# A minibinder against a halobacterial helicase

The target, a putative DNA helicase from Halobacteria or one domain of it: MAAQRIGDLDGMDPDALPEPLRDPVAFVDPDGARVGNTNPAEADRVAEIVDQFVAAGVDPDDIGVIAPFRAQVAEITRRVDATVDTVDRFQGSSEEVIVVSFVATGDLDGPIYEDPRRMNVALTRAKKSLVLVGDADALGSDPFYARMLDWARR

The starting binder, 70 residues long: QFYLPDPNFTPLQREAFEFNMEYSFGMNPKEFLQALEDGKEDEIRKYAKEDYDFTDKDFDKLVKVVKKLQ

Predicted structure:
Amino acid sequence: MAAQRIGDLDGMDPDALPEPLRDPVAFVDPDGARVGNTNPAEADRVAEIVDQFVAAGVDPDDIGVIAPFRAQVAEITRRVDATVDTVDRFQGSSEEVIVVSFVATGDLDGPIYEDPRRMNVALTRAKKSLVLVGDADALGSDPFYARMLDWARR
Amino acid sequence: QFYLPDPNFTPLQREAFEFNMEYSFGMNPKEFLQALEDGKEDEIRKYAKEDYDFTDKDFDKLVKVVKKLQ
Repeated sequence: MAAQRIGDLDGMDPDALPEPLRDPVAFVDPDGARVGNTNPAEADRVAEIVDQFVAAGVDPDDIGVIAPFRAQVAEITRRVDATVDTVDRFQGSSEEVIVVSFVATGDLDGPIYEDPRRMNVALTRAKKSLVLVGDADALGSDPFYARMLDWARR
Repeated sequence: QFYLPDPNFTPLQREAFEFNMEYSFGMNPKEFLQALEDGKEDEIRKYAKEDYDFTDKDFDKLVKVVKKLQ
């Protein structure tokens, strides 16, 4: 596991972050539901997380947000001052902080969830801090995402 | 290519890559390199090409970068 603190970020005060965000990998499970290709509760929580990193001293230009659908990208973009796009945008690119919104509740419905090669890219985009935002029950129903949650929690 | 590592990966990115590799190939980077030394390269290369659409160049890069990260 990488260092448990994100003190490697210039000018960042790790004590200004709430407890789950102080670990290099964090998982956050807001209450909410998928609505089409959006999850408004996740979009709200992502915006809160981005604001918490900025308040702790992280430059918004060093924060990226990844979502599986253009509709969720649009919802998050209305709420944050950071780069927000689908996983394809970040293929080959990296940011100091990456926040991922998984959207799904209940069934993992959509081709993006059936191909772990695409969502795997999101996990390697964060240089210093990775925050996974999703519904543990939905993600836990799939072998890849169940393993991802175990990895994130260790 | 989605699974290819980068020699400039940070410690966090390396941990995420190791997770991806263990899920995709069933082995961690050390086990992967050992399997190549044990004569299993053609078998693993065929698997990567067939299941993950690797080119031979992608596979050679994977081996090269994994060696550097170790």

The site centres on two helical stretches of the target, P116 to R125 and F144 to W151, which present the nonpolar side chains L123, F144, M148 and W151. A loop through A126, K127 and K128 borders them. The binder lays helix 1 across this surface, while its leading loop reaches the target's Q91 and its helix 3 meets the target's R117.

Nothing here has been assayed: every structure and every effect on binding is a model's prediction. Each round applies mutations to the running best, initially the starting binder. Mutated residues always belong to the binder.

## Helix 1 and the leading loop

Round 1 is E18→A + N20→F. E18 has no lasting contact, while N20 lies against the target's N120 and hydrogen-bonds to its backbone. The pair renders the binder neither more nor less potent in predicted binding, and is not kept. F20 spreads over the target's P116, R117, N120 and F144, but the hydrogen bond goes and the binder's F2 loses contacts. Gains and losses plausibly cancel.

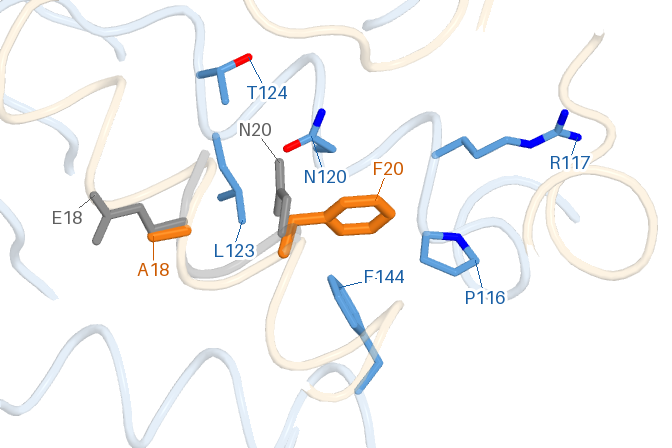
N20→F and E18→A near the target's P116, R117, N120 and F144, with old side chains gray, new ones orange and target residues blue. In every panel, a dashed line is a polar contact in that particular model; the text goes by what most predictions agree on, which may be fewer bonds.

Round 2 is L12→I + E15→Q + A16→S. L12 rests along the target's A126 to S129, E15 touches its M1, and A16 sits against its L123, T124 and W151. Applied to this binder, the mutations yield a far looser predicted binder, with no reliable placement on the target. A hydroxyl at position 16 may suit its largely nonpolar surroundings poorly, though the three effects cannot be separated.

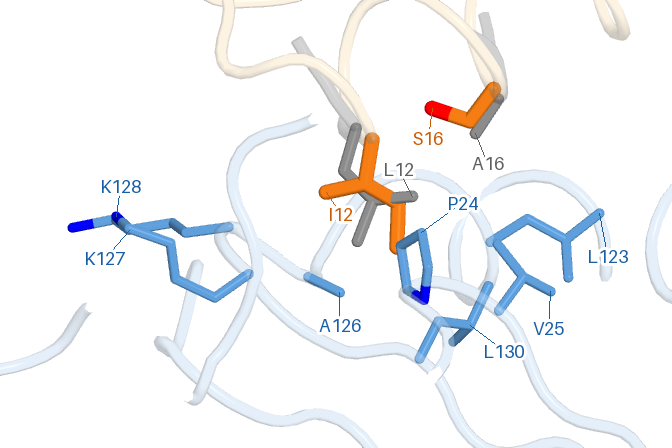
L12→I and A16→S beside the target's L123, A126, K127 and K128.

Round 3 is F2→Y + F9→E + Y23→I. F2 contacts the target's Q91, R117, R118 and V121, F9 its T124, and Y23 its P116, F144 and R147. The variant shows poorer predicted binding. Y2 retains only R117, E9 merely grazes S94, and I23 no longer reaches P116. Thinner packing at all three positions may add up to the loss.

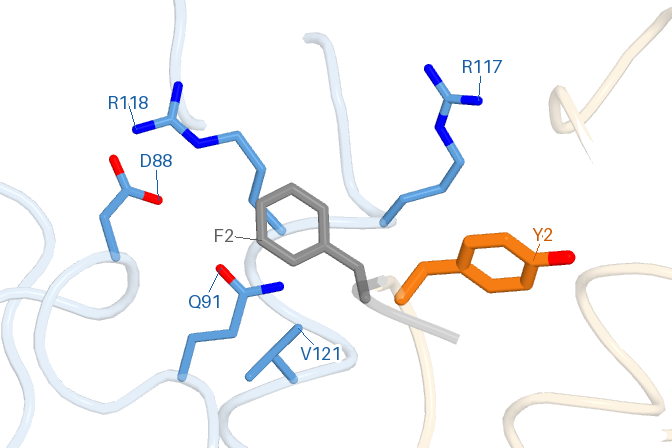
F2→Y beside the target's Q91, R117, R118 and V121.

Round 4 is Y3→T + A16→E. Y3 leans on the target's R117 and N120, and A16 faces its L123, T124 and W151. The modelled interface is likely far worse than that of the running best, and no dependable pose emerges. Glutamate probably crowds a space that fits a methyl group and brings a charge that is costly to bury. Losing the ring at position 3 may also matter.

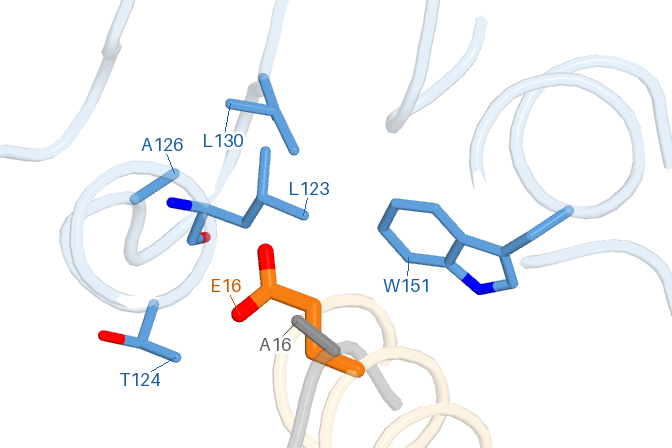
A16→E among the target's L123, T124 and W151.

## The flanks of the site

Round 5 is Y3→H + F9→Y. The old rings touch the target's R117 and N120, and its T124, respectively. Predicted binding improves, and this variant becomes the running best. H3 lies against the target's Q91 and V121, hydrogen-bonding to the Q91 backbone and to R125. Y9 also bonds to R125, and the binder's D51 gains a backbone hydrogen bond to the target's R117. Although F2 gives up contacts, rings with hydrogen-bonding groups in these positions appear to suit this polar edge.

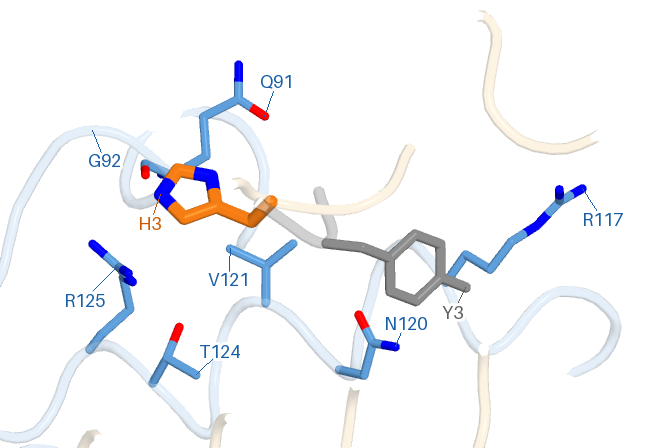
Y3→H near the target's Q91, V121 and R125.

Round 6 is Y23→T + Y52→F. Y23 covers the target's P116, F144 and R147, and Y52 rests on its R117. The pair renders the binder more potent in predicted binding, and both mutations are carried forward. T23 keeps F144 and R147, F52 only brushes R117, and a salt bridge from the binder's E15 to the target's R154 disappears. These reduced contacts do not explain the gain.

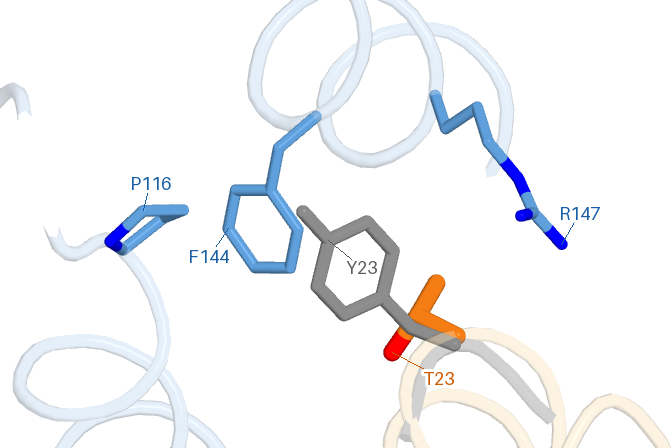
Y23→T beside the target's P116, F144 and R147.

## Along the face of helix 1

Round 7 is L12→E + N20→F + V66→L. L12 lines the target's A126 to S129, N20 bonds to its N120, and V66, in helix 4, has no persistent contact. These mutations yield a far looser binder in the prediction, without a trustworthy pose. N20→F is tolerated in round 1, so suspicion falls more on the other two. Despite the nearby target lysines, position 12 probably needs nonpolar packing more than a negative charge.

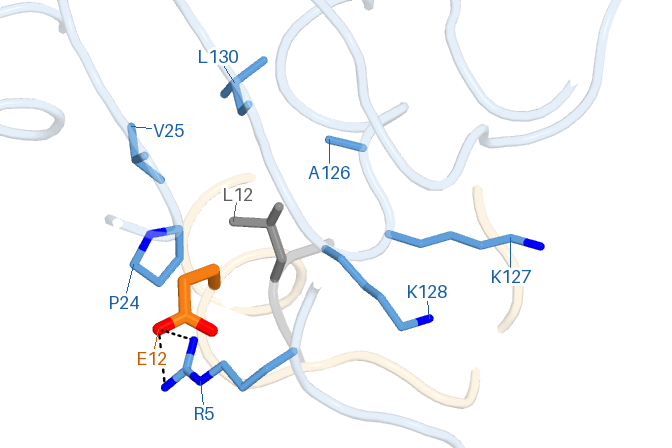
L12→E near the target's V25, A126, K127 and K128.

Round 8 is F17→W + E22→I. F17 just grazes the target's T124, and E22 its R147. The variant shows much poorer computed binding. Both new side chains remain marginal to the interface, yet the binder's H3 loses its hold on the target's Q91 and R125. The mutations may disturb the leading loop indirectly; their own contacts offer no explanation.

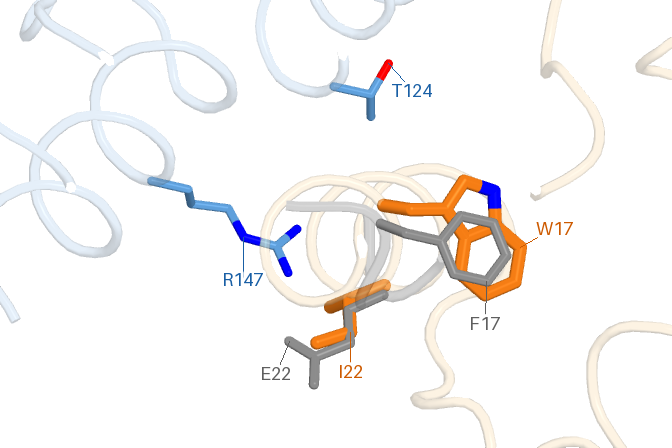
E22→I and F17→W near the target's R147 and T124.

Round 9 is N20→S + E22→D. N20 bonds to the backbone of the target's N120, and E22 skims its R147. The predicted interface is likely on a par with that of the running best, which stays in place. D22 forms a salt bridge with R147, but S20 touches N120 without the hydrogen bond, and the binder's H3 and Y9 each lose a contact. The new ion pair may only offset those losses.

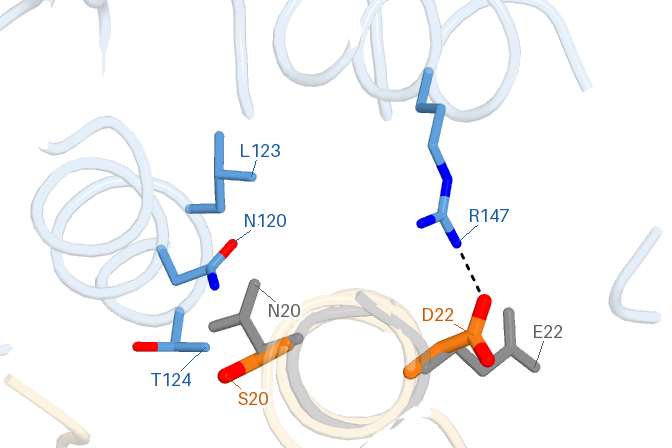
N20→S and E22→D near the target's N120 and R147.

Round 10 is E15→Y + N20→Q. E15 lightly touches the target's first residues and W151, while N20 holds its N120. Predicted binding remains comparable, and neither mutation is retained. Y15 lies against the target's M1, V25 and W151 and hydrogen-bonds with W151. Q20, a methylene longer than asparagine, misses the bond to N120, and the binder's Y9 leaves the target's T124. This looks like another even trade.

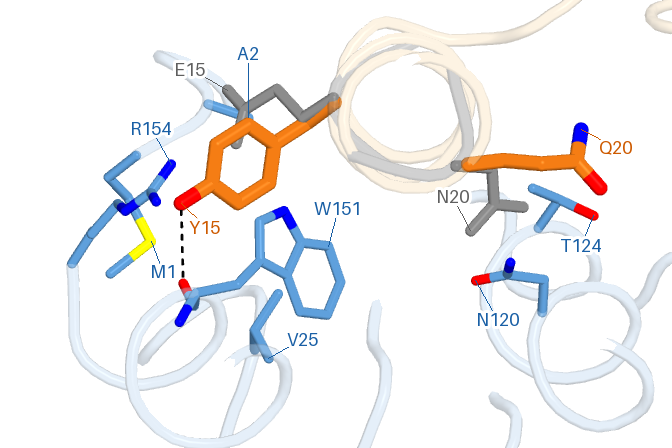
E15→Y and N20→Q near the target's M1, V25, W151 and N120.

Round 11 is A16→K + N20→F. A16 nestles against the target's L123, T124 and W151, next to N20's contact with its N120. The pair renders the binder far less potent in predicted binding, and the model cannot place it with confidence. Given round 1, lysine is the likelier cause: a long, charged side chain probably cannot fit where the helix approaches the target so closely.

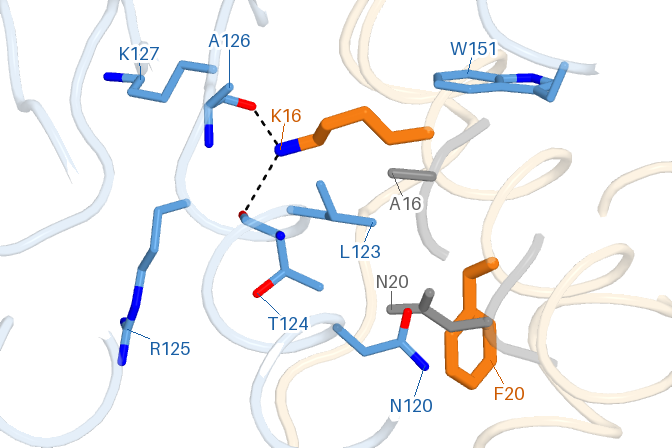
A16→K and N20→F beside the target's N120, L123, T124 and W151.

Round 12 is S24→V + D51→H. S24 grazes the target's N120, and D51, in helix 3, has no stable contact in the running best. The mutations yield a looser predicted binder. V24 loses touch with the target, H51 makes a backbone hydrogen bond to its R117, and the binder's Y9 leaves its T124. The binder's E15 and T23 gain polar contacts with the target's R154 and R147, so the contacts give no clear reason for the decline.

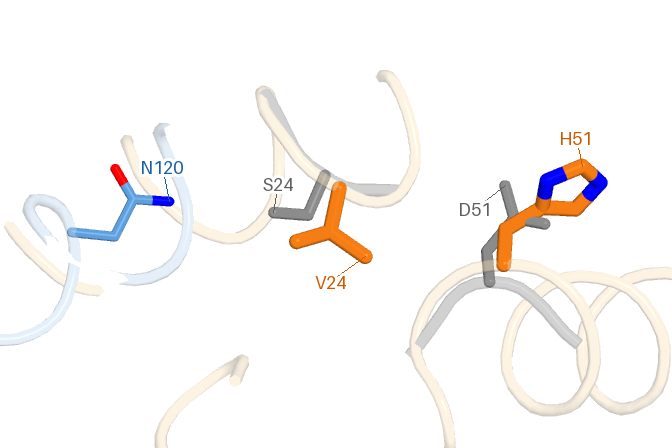
D51→H and S24→V, with the target's N120.

## Where the loop meets helix 1

Round 13 is H3→N + L12→K. H3 engages the target's Q91, V121 and R125, and L12 its A126 to S129. The variant shows far poorer predicted binding and has no well-defined pose. Lysine would put positive charge beside the target's K127 and K128, while asparagine lacks histidine's ring for packing. Either could contribute.

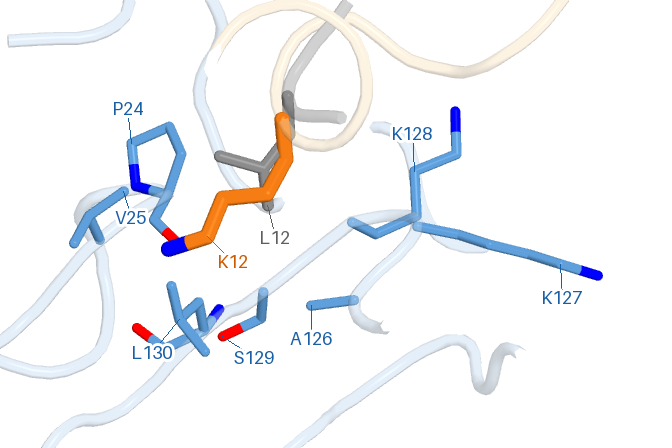
L12→K near the target's A126, K127, K128 and S129, with the variant laid onto the earlier design's pose.

Round 14 is P11→E + A16→P. P11 touches the target's Q4, and A16 its L123, T124 and W151. The computed interface is likely much worse than that of the running best, with no convincing placement. Proline lacks the backbone NH that holds a helix together. It is comfortable in the first turn, as at position 11, but at 16 it probably distorts the main binding helix.

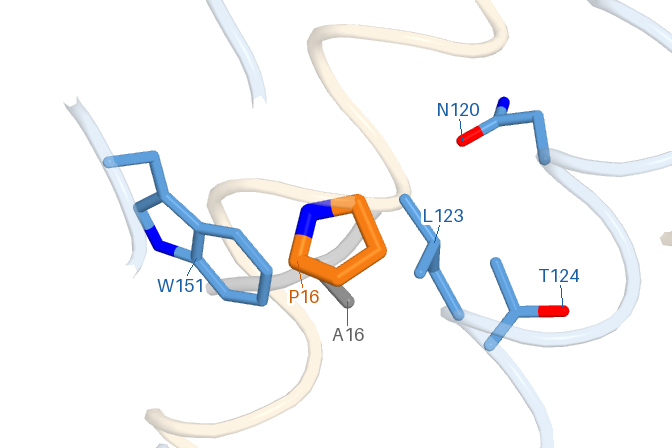
A16→P beside the target's L123, T124 and W151.

## Around the target's W151

Round 15 is F19→V + E22→Q. F19 spans the target's L123, F144, R147, M148 and W151, while E22 skims its R147. Predicted binding deteriorates. V19 reaches only W151, Q22 rests on R147, and the binder's H3 loses its bond to the target's R125. Valine seems too short to fill the patch, even though the binder's L12 and E15 move against W151.

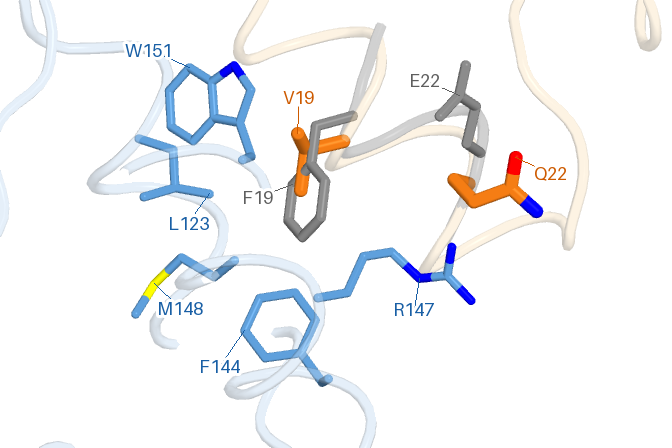
F19→V and E22→Q near the target's L123, F144, R147, M148 and W151.

Round 16 is Q1→E + P11→T + L12→I. Q1 brushes the target's R117, P11 touches its Q4, and L12 follows its A126 to S129. Together they render the binder far less potent in predicted binding. E1 bonds to the target's Q91 but sits near the like-charged D88, and T11 loses Q4. I12 keeps K127 to S129 and trades A126 for P24 and V25. Repulsion and altered packing are both plausible causes.

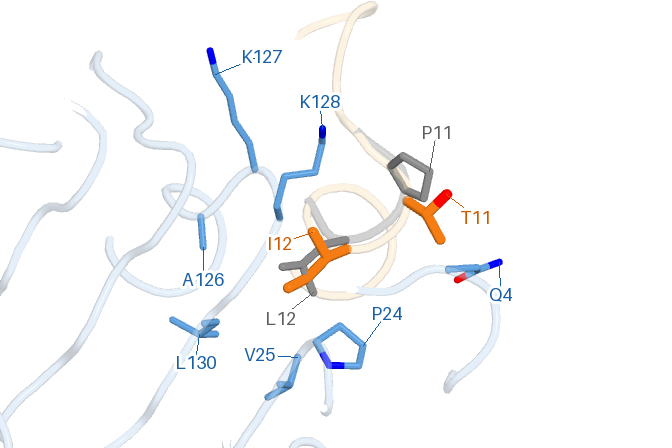
L12→I and P11→T near the target's Q4, P24, V25, A126 and K127.

Round 17 is H3→L + A16→K + F19→T. H3 bonds to the target's Q91 and R125, while A16 and F19 share its L123 and W151. The mutations yield a far looser predicted binder whose position is uncertain. Leucine's side chain cannot hydrogen-bond, lysine probably crowds position 16, and threonine is short and polar for position 19. None can be singled out.

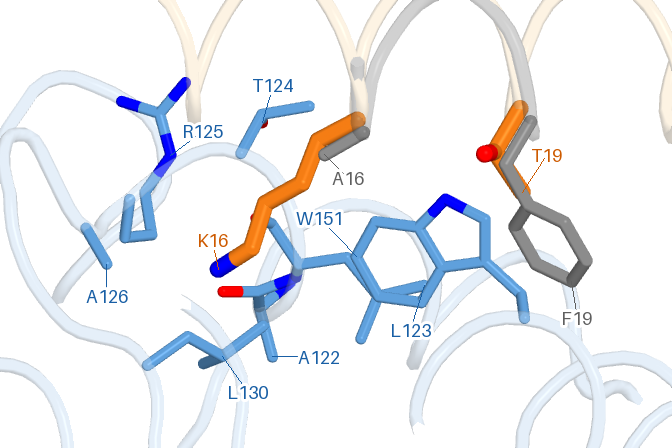
A16→K and F19→T near the target's L123, T124 and W151, with the variant laid onto the earlier design's pose.

Round 18 is F19→W + T23→R. F19 fills the patch between the target's L123, F144 and W151, and T23 touches its F144 and R147. The variant shows much poorer modelled binding. Both new residues lose R147, and the binder's H3 lets go of the target's Q91 and R125. The bulky indole may shift the helix, and arginine may be repelled by R147.

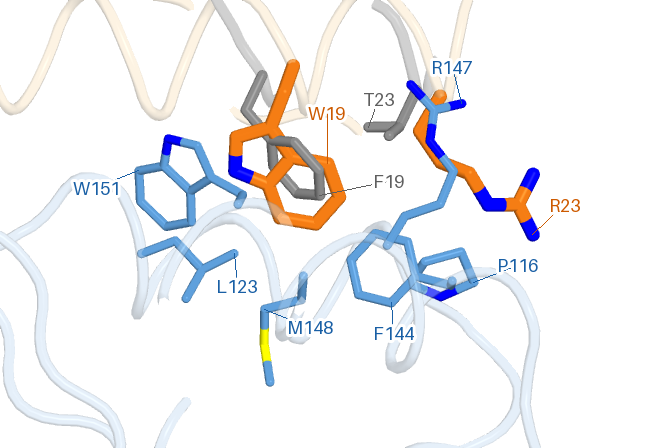
F19→W and T23→R near the target's L123, F144, R147 and W151.

Round 19 is Q1→H + F19→M + T23→Y. Q1 grazes the target's R117, F19 covers its L123, F144, R147, M148 and W151, and T23 meets its F144 and R147. The predicted interface is likely better than that of the running best, and all three mutations are kept. M19 holds all of phenylalanine's partners except L123, the restored Y23 covers P116, R117 and F144, and H1 makes only glancing contact. The binder's L12 gives up the target's K127 but joins E15 against W151, with E15 also hydrogen-bonding to it. Flexible methionine may let the helix settle closer, though its effect is not isolated.

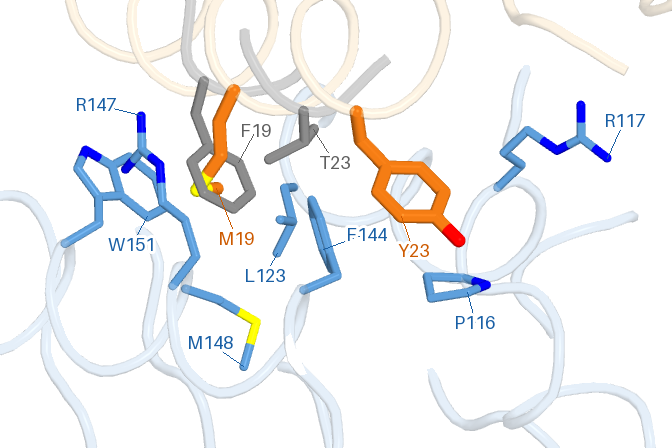
F19→M and T23→Y near the target's P116, R117, F144, M148 and W151.

## The whole interface

The best design overall is that of round 19: HFHLPDPNYTPLQREAFEMNMEYSFGMNPKEFLQALEDGKEDEIRKYAKEDFDFTDKDFDKLVKVVKKLQ

It differs from the start by Q1→H + Y3→H + F9→Y + F19→M + Y52→F. Its predicted binding is far better, and its interface is modelled with confidence.

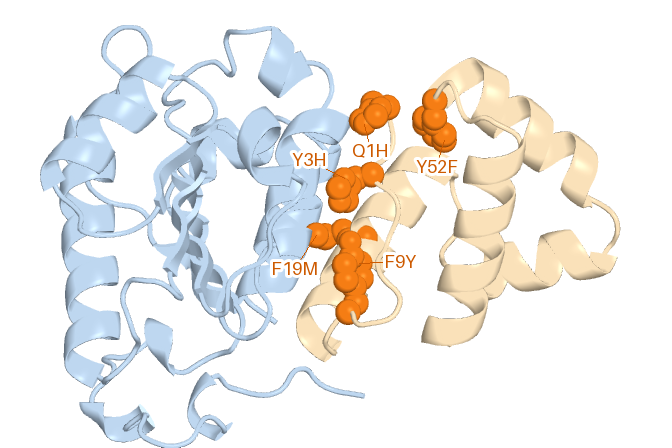
The final complex, with the target pale blue, the binder pale orange and side chains that differ from the start as orange spheres.

The predictions favor a helix whose positions 12, 16 and 19 form a nonpolar stripe: leucine beside the target's A126 to S129, alanine against its L123, T124 and W151, and methionine or phenylalanine over its F144, M148 and W151. Tyrosine and threonine can each serve at position 23, against the target's F144.

Around that stripe they favor hydrogen bonds: binder H3 to the target's Q91, Y9 to its R125, T10 to its K127, Q13 to its S94 and T124, E15 to its W151, and N20 to its N120. Positions 15 and 20 tolerate some substitution, while T10 and Q13 are never varied.

Because the mutations come in groups, the cautions are inferences. The predictions argue against charge at position 12, anything larger or more polar than alanine at 16, short branched side chains or tryptophan at 19, and changes that pull H3 away from the target's Q91.